# Substitutions in a helical minibinder against a Shewanella DUF3081 protein

The surface we are studying belongs to a DUF3081 family protein from Shewanella. It has an exposed helix on one side and neighbouring strands and loops on the other, and a 67-residue minibinder lies across it. Every structure and binding effect here is computed, and none is measured.

Target sequence, possibly one domain of the protein: MKNELNMTSALNAFNQVVKLGTKNDGIYRYQHIEAWHDFDGYTCYLKACGVTLSLLFHGKYHIDYQQPQQLNDFMSLIDKLSVKGQLG

Starting binder: SEEEERRIDALWELTRFTIRFAEGSEESKRRAREETIRYLRENPDMDPEIRQQHEELLRSIEESLAQ

Predicted starting complex, target first:
């Protein structure tokens, strides 16, 4: 398994942003993390650290980033948020 | 794997119920409560950690409705 993304952590993080965040124009914001969704296609989105994560149908995903450090920062943030929402 | 797929499905359902609760109306909260209860009953073998998350959501909904 060479997949760095843990789908469980990603969905847990998404749920935390929806639970803890404020919704404006279809976007939930919790601190510096944005989340939104499209249930017609079973797609959920998370954006932080300059990274956009798309969680897709059948457990597939796409990650859009420019620099590896951004991805590393994003993955750390997702893991911390997924456990307890402990971002500060 | 089939076990991982079941876990992911349970988390997607948690996500759907969480979004319903976040809509904020009494009707949406009651619906989220009903959906969560039904899912817990229909899926007794759910991953224990994910089951706990559904149970926590249910408690949050019930506290909100009791207000």
């Amino acid at each position: 398994m060479k997949n760095e993304l843990n789908m469980t952590s990603a969905l847990n993080a998404f749920n935390q942003v929806v639970k803890l965040g404020t919704k404006n124009d279809g976007i939930y914001r919790y601190q510096h993390i944005e989340a939104w969704h499209d249930f017609d296609g079973y797609t959920c989105y998370l954006k932080a650290c300059g990274v956009t994560l798309s969680l897709l149908f059948h457990g597939k995903y796409h990650i859009d980033y420019q620099q590896p450090q951004q991805l590393n920062d994003f993955m750390s943030l997702i893991d911390k948020l997924s456990v307890k929402g402990q971002l500060g | 794997s089939e076990e991982e797929e079941r876990r992911i499905d349970a988390l997607w359902e948690l996500t759907r119920f969480t979004i319903r609760f976040a809509e904020g109306s009494e009707e949406s909260k009651r619906r989220a409560r009903e959906e969560t209860i039904r899912y817990l009953r229909e899926n007794p073998d759910m991953d224990p950690e994910i089951r706990q998350q559904h149970e926590e959501l249910l408690r949050s909904i019930e506290e909100s409705l009791a207000q």

The binder's first helix supplies most of the initial contacts. Its Ile8, Leu11, Thr15 and Thr18 follow the target helix, Trp12 and Ile19 bridge that helix and the strands, and Ala22 meets target Tyr28. Gln53 reaches in from the binder's third helix. Each trial makes one substitution in the working design, meaning the best binder so far, and is judged against it.

## Trial 1: Q53H

In the predictions, Q53H looks like a step backward. Binder Gln53 hydrogen-bonds to target Asn12, whereas histidine only grazes it. The stiffer ring probably cannot place a polar atom where the flexible amide does. A new hydrogen bond from binder Thr18 to target Asn15 apparently does not compensate, and Gln53 stays.

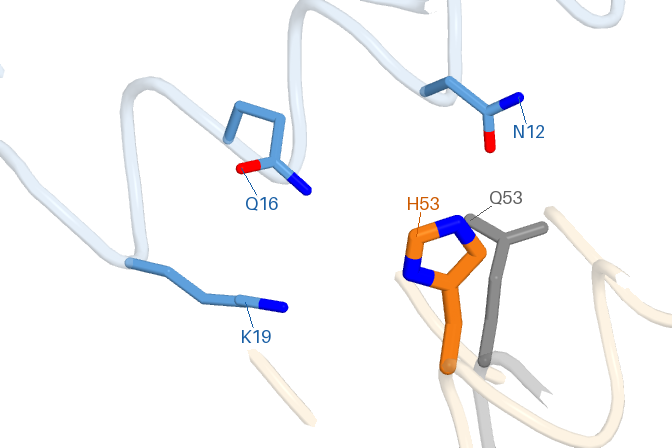
Q53H beside target Asn12, Gln16 and Lys19, with the old side chain gray, the new one orange and target residues blue. Here and below, any dashes link polar atoms that lie close in one sampled model; the text follows the consensus of the predictions, so the two can differ.

## Trial 2: L11E

We would expect the L11E variant to bind more weakly than the working design. Binder Leu11 rests against target Thr8 and Leu11. Glutamate keeps both contacts and adds a hydrogen bond to the backbone of target Asn12. The likely cost is desolvation: stripping water from a charge beside a nonpolar surface can cost more than one hydrogen bond returns. Leucine stays.

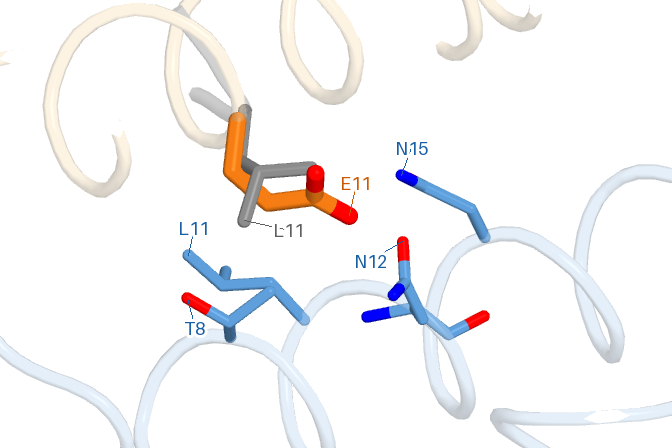
L11E with target Thr8, Leu11, Asn12 and Asn15.

## Trial 3: I8N

I8N seems not to matter for predicted binding. Binder Ile8 packs against target Met7, while asparagine just brushes Met7 and Gly59. Elsewhere, binder Arg7 gains a hydrogen bond to target Thr8. Either the lost packing is worth little or the new bond offsets it. A tie leaves the working design unchanged.

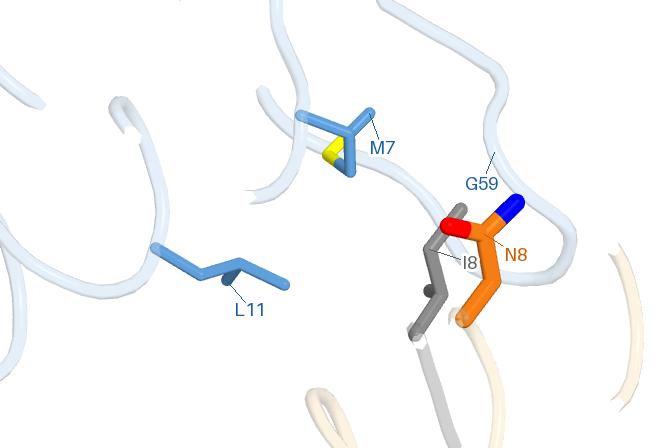
I8N with target Met7, Leu11 and Gly59.

## Trial 4: I19N

I19N hurts predicted binding. Binder Ile19 lies against the rings of target Phe14 and His37, a natural setting for a hydrocarbon side chain. Asparagine cannot be placed with confidence, so its contacts are unknown. A small polar amide is plausibly a poor replacement for that nonpolar surface, and Ile19 is retained.

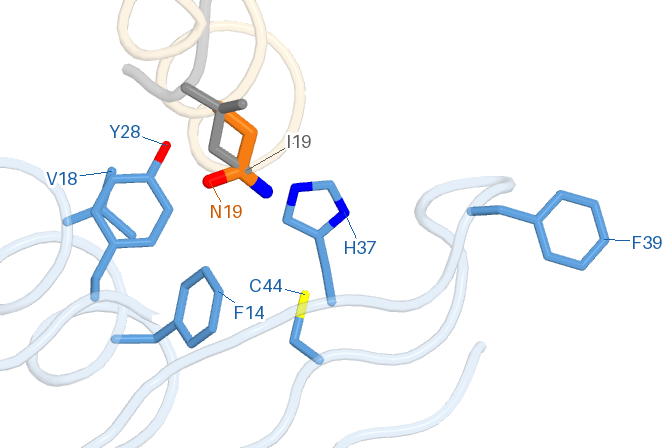
I19N among target Phe14, Val18, Tyr28, His37, Phe39 and Cys44.

## Trial 5: T18L

T18L looks like a large improvement in predicted binding. Binder Thr18 packs only against target Val18, while leucine reaches Asn15, Val18 and Lys19. Even polar residues offer carbon surfaces to pack against, lysine especially. Wider coverage of the target helix may explain the gain in this setting, along with leucine's greater preference for helices. Leu18 enters the working design.

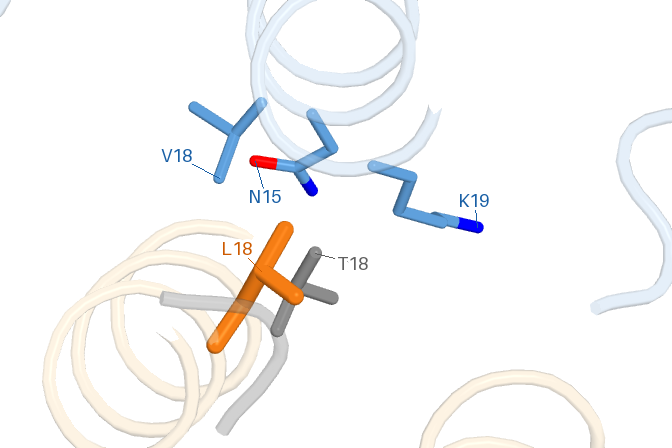
T18L with target Asn15, Val18 and Lys19.

## Trial 6: W12L

The W12L variant is expected to bind less tightly. Binder Trp12 spreads across target Leu11, Tyr42, Cys44, Leu55, Leu56 and Phe57, and leucine keeps only Leu11 and Phe57. It seems to give up the ring's reach while offering no polar group in exchange. Binder Asp9 gains a hydrogen bond to the backbone of target His58, apparently too little to compensate. Trp12 is kept.

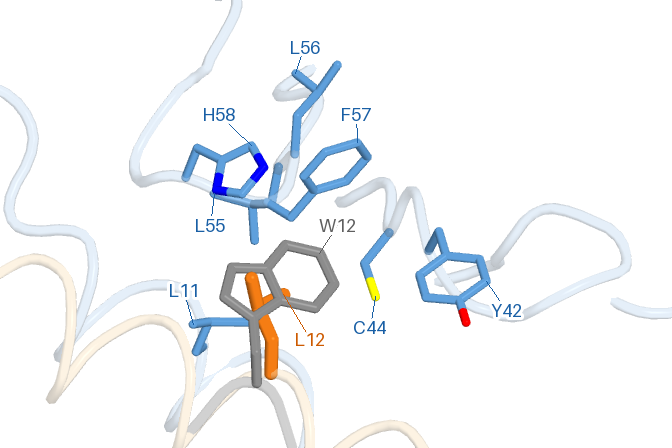
W12L among target Leu11, Tyr42, Cys44, Leu55, Leu56, Phe57 and His58.

## Trial 7: L14Y

L14Y seems to help binding in the model. Binder Leu14 makes only glancing contact with target Asn15, whereas tyrosine packs against it, and binder Thr15 now does so too. Closer packing around this asparagine may contribute, though we cannot separate the ring's effect from its neighbour's adjustment. Tyr14 is carried forward alongside Leu18.

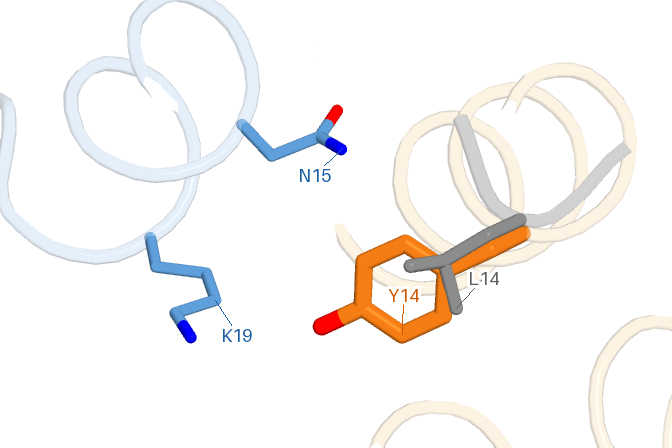
L14Y with target Asn15 and Lys19.

## Trial 8: L11F

When binding is computed for L11F, the substitution hurts. Binder Leu11 contacts target Thr8 and Leu11, but phenylalanine contacts Thr8 and Asn12, losing the leucine partner. The rigid ring probably fits poorly here and turns toward a more polar neighbour. Together with L11E, this suggests that both shape and polarity matter. Leucine remains.

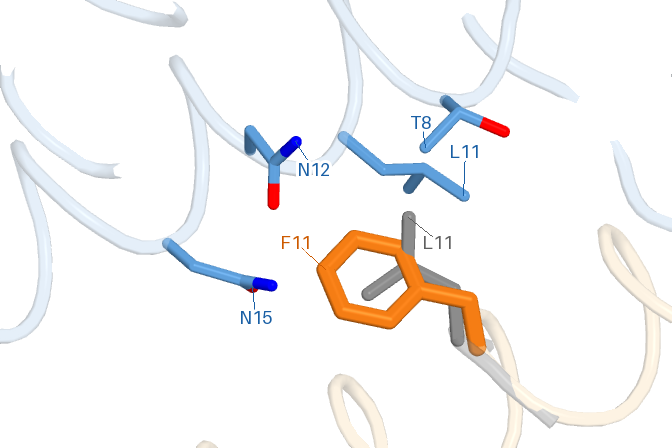
L11F with target Thr8, Leu11, Asn12 and Asn15.

## Trial 9: R16K

Computationally, R16K looks like a wash. Arginine and lysine at binder position 16 each just skim target Gly41. The positive charge is conserved and there is little contact to disturb, which fits the outcome. Arg16 stays.

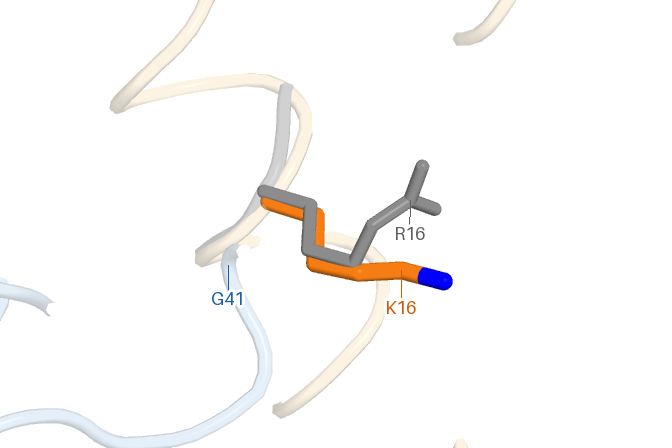
R16K near target Gly41.

## Trial 10: L11V

We would expect the L11V variant to bind about as tightly as the working design. Valine preserves the binder's packing against target Thr8 and Leu11, although binder Trp12 loses touch with target Cys44. Unlike glutamate or phenylalanine, valine is compact and aliphatic, which seems to be what this spot needs. With nothing gained, leucine is kept.

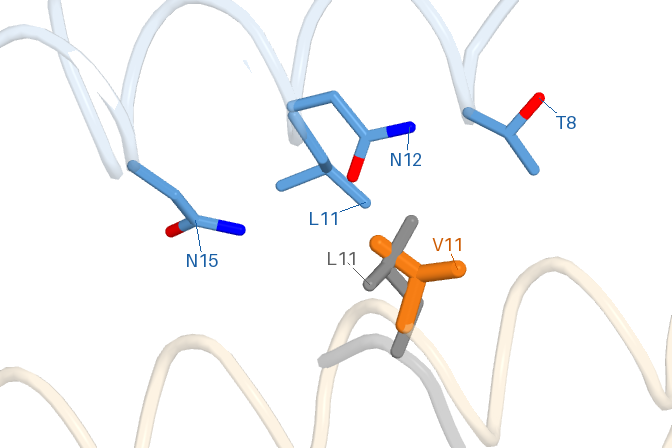
L11V with target Thr8, Leu11, Asn12 and Asn15.

## Trial 11: W12H

W12H appears to help predicted binding. In this comparison, binder Trp12 packs against target Leu11, Tyr42, Cys44, Leu55 and Leu56. Histidine packs against Leu11, Leu56 and Phe57, and hydrogen-bonds to the backbone of Gly41 and Tyr42. Elsewhere, binder Glu5 gains packing and a hydrogen bond with target His58, and binder Arg7 bonds to target Thr8.

Leucine and histidine are both smaller than tryptophan, so size alone cannot explain their opposite outcomes. Histidine probably succeeds by keeping a flat ring while satisfying the loop's backbone, perhaps aided by the other new contacts. His12 joins the working design.

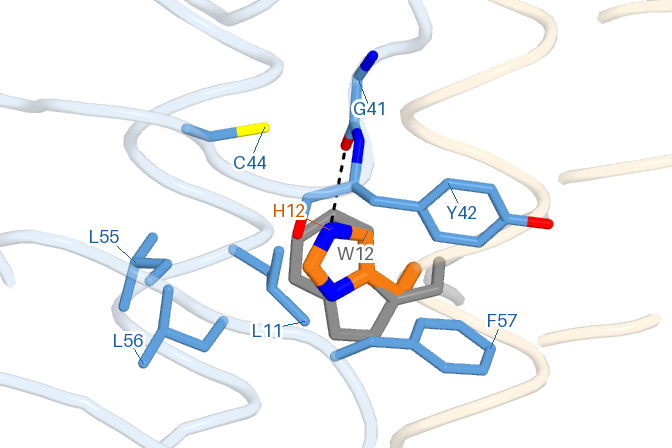
W12H among target Leu11, Gly41, Tyr42, Cys44, Leu55, Leu56 and Phe57.

## Trial 12: E13M

E13M neither helps nor hurts predicted binding. Glutamate and methionine at binder position 13 both pack against target Phe57. The carbon portion of either side chain may suffice, with the charge making little difference. Glu13 remains.

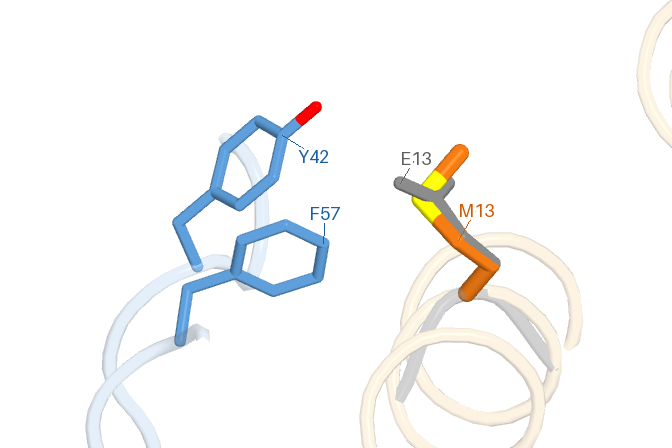
E13M with target Tyr42 and Phe57.

## Trial 13: Y14N

In the predictions, Y14N looks like an even trade. Binder Tyr14 now packs against target Asn15 and hydrogen-bonds to Lys19. Asparagine loses that bond and only brushes Asn15. The contacts do not explain the tie, which warns us against treating tyrosine's interactions as essential despite its earlier gain. Tyr14 is retained.

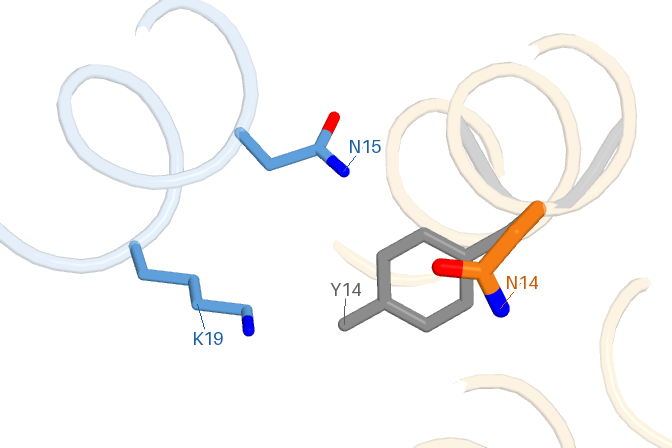
Y14N with target Asn15 and Lys19.

## Trial 14: L18T

The L18T variant is expected to bind about as well as the working design. Binder Leu18 covers target Asn15, Val18 and Lys19, while threonine keeps only Lys19. This reverses a substitution that gave a large predicted gain, and the contacts do not explain why undoing it costs so little. Tyr14 and His12 have arrived since, so leucine's value may depend on its surroundings. Leu18 stays.

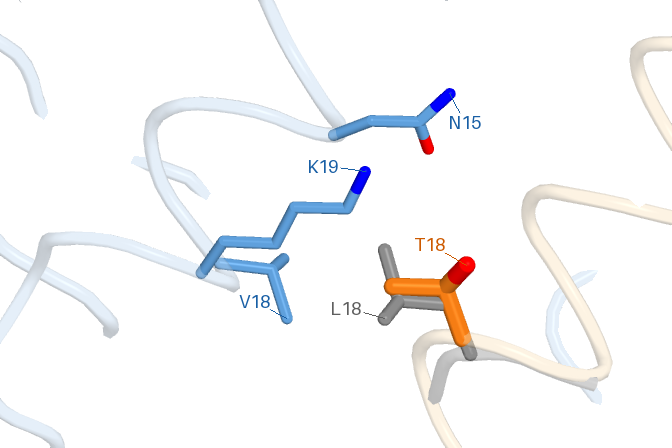
L18T with target Asn15, Val18 and Lys19.

## Trial 15: I19L

I19L seems to make no difference to computed binding. Leucine keeps binder Ile19's contacts with target Phe14 and His37 and adds Val18, while binder Leu11 loses a contact with target Asn12. Set beside I19N, this suggests that nonpolar bulk matters more here than branching pattern. Isoleucine is kept.

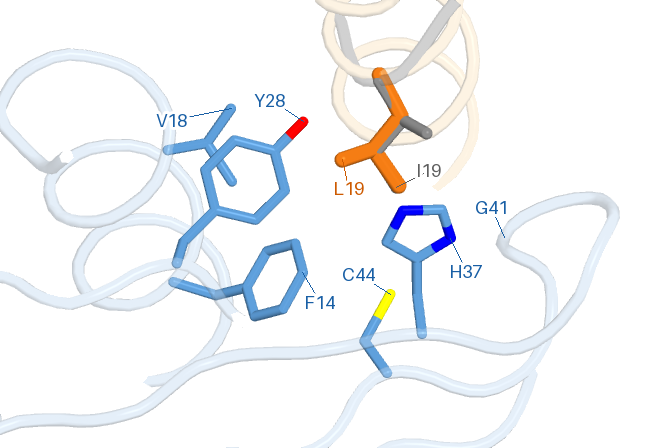
I19L among target Phe14, Val18, Tyr28, His37, Gly41 and Cys44.

## Trial 16: E49Y

Binding computed for E49Y is about unchanged. Glu49, on the binder's third helix, has no consistent target partner, and tyrosine only grazes target Gln86. Binder Leu11 and Gln53 both lose contact with target Asn12, without an evident penalty. Gln53's hydrogen bond may therefore be only part of the explanation for Q53H. Glu49 stays.

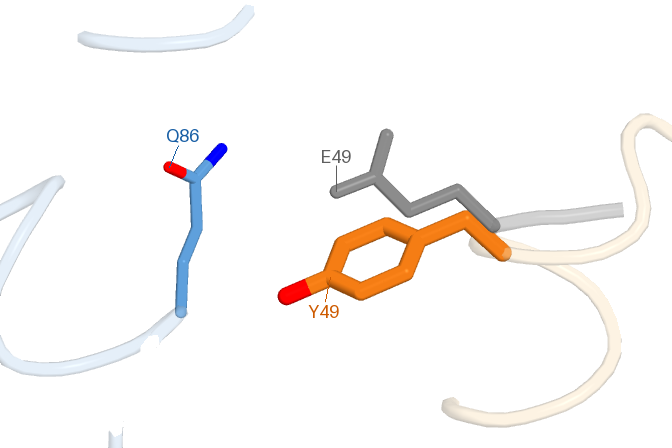
E49Y near target Gln86.

## The resulting design

The best design carries T18L, L14Y and W12H. Its predicted binding is far better than that of the starting binder, and its interface is modelled with confidence.

Final binder: SEEEERRIDALHEYTRFLIRFAEGSEESKRRAREETIRYLRENPDMDPEIRQQHEELLRSIEESLAQ

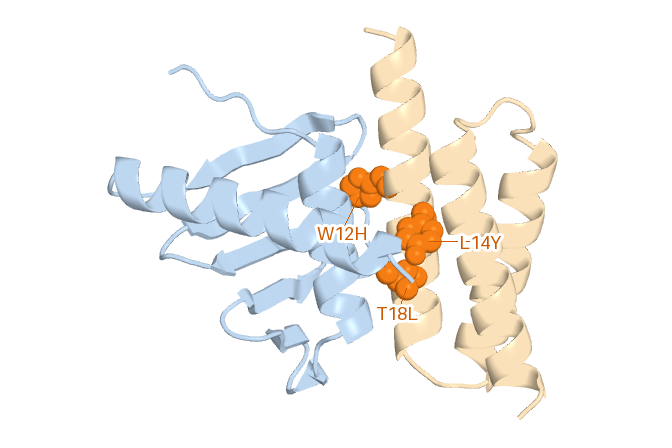
The whole final complex, with the target pale blue, the binder pale orange and the side chains that differ from the start as orange spheres.

## What this target wants from a binder

The predictions favor a helix that combines nonpolar packing with hydrogen bonds to the target's loops. Binder positions 11, 12 and 19 are the most sensitive of those tested on that helix. Position 11 suits leucine or valine against target Thr8 and Leu11, and position 19 suits isoleucine or leucine against target Phe14 and His37. Position 12 does best with histidine, which both packs and bonds to the backbone of target Gly41 and Tyr42.

Along the target helix, the predictions favor binder Leu18 and Tyr14 near target Asn15, Val18 and Lys19, although each can be replaced singly in the improved design at little apparent cost. Binder Asp9 and Thr15 also make extensive contacts but are untested, while positions 8, 13, 16 and 49 tolerate the substitutions tried. The choices to avoid, on these predictions, are glutamate or phenylalanine at binder position 11, leucine at 12, asparagine at 19 and histidine in place of Gln53.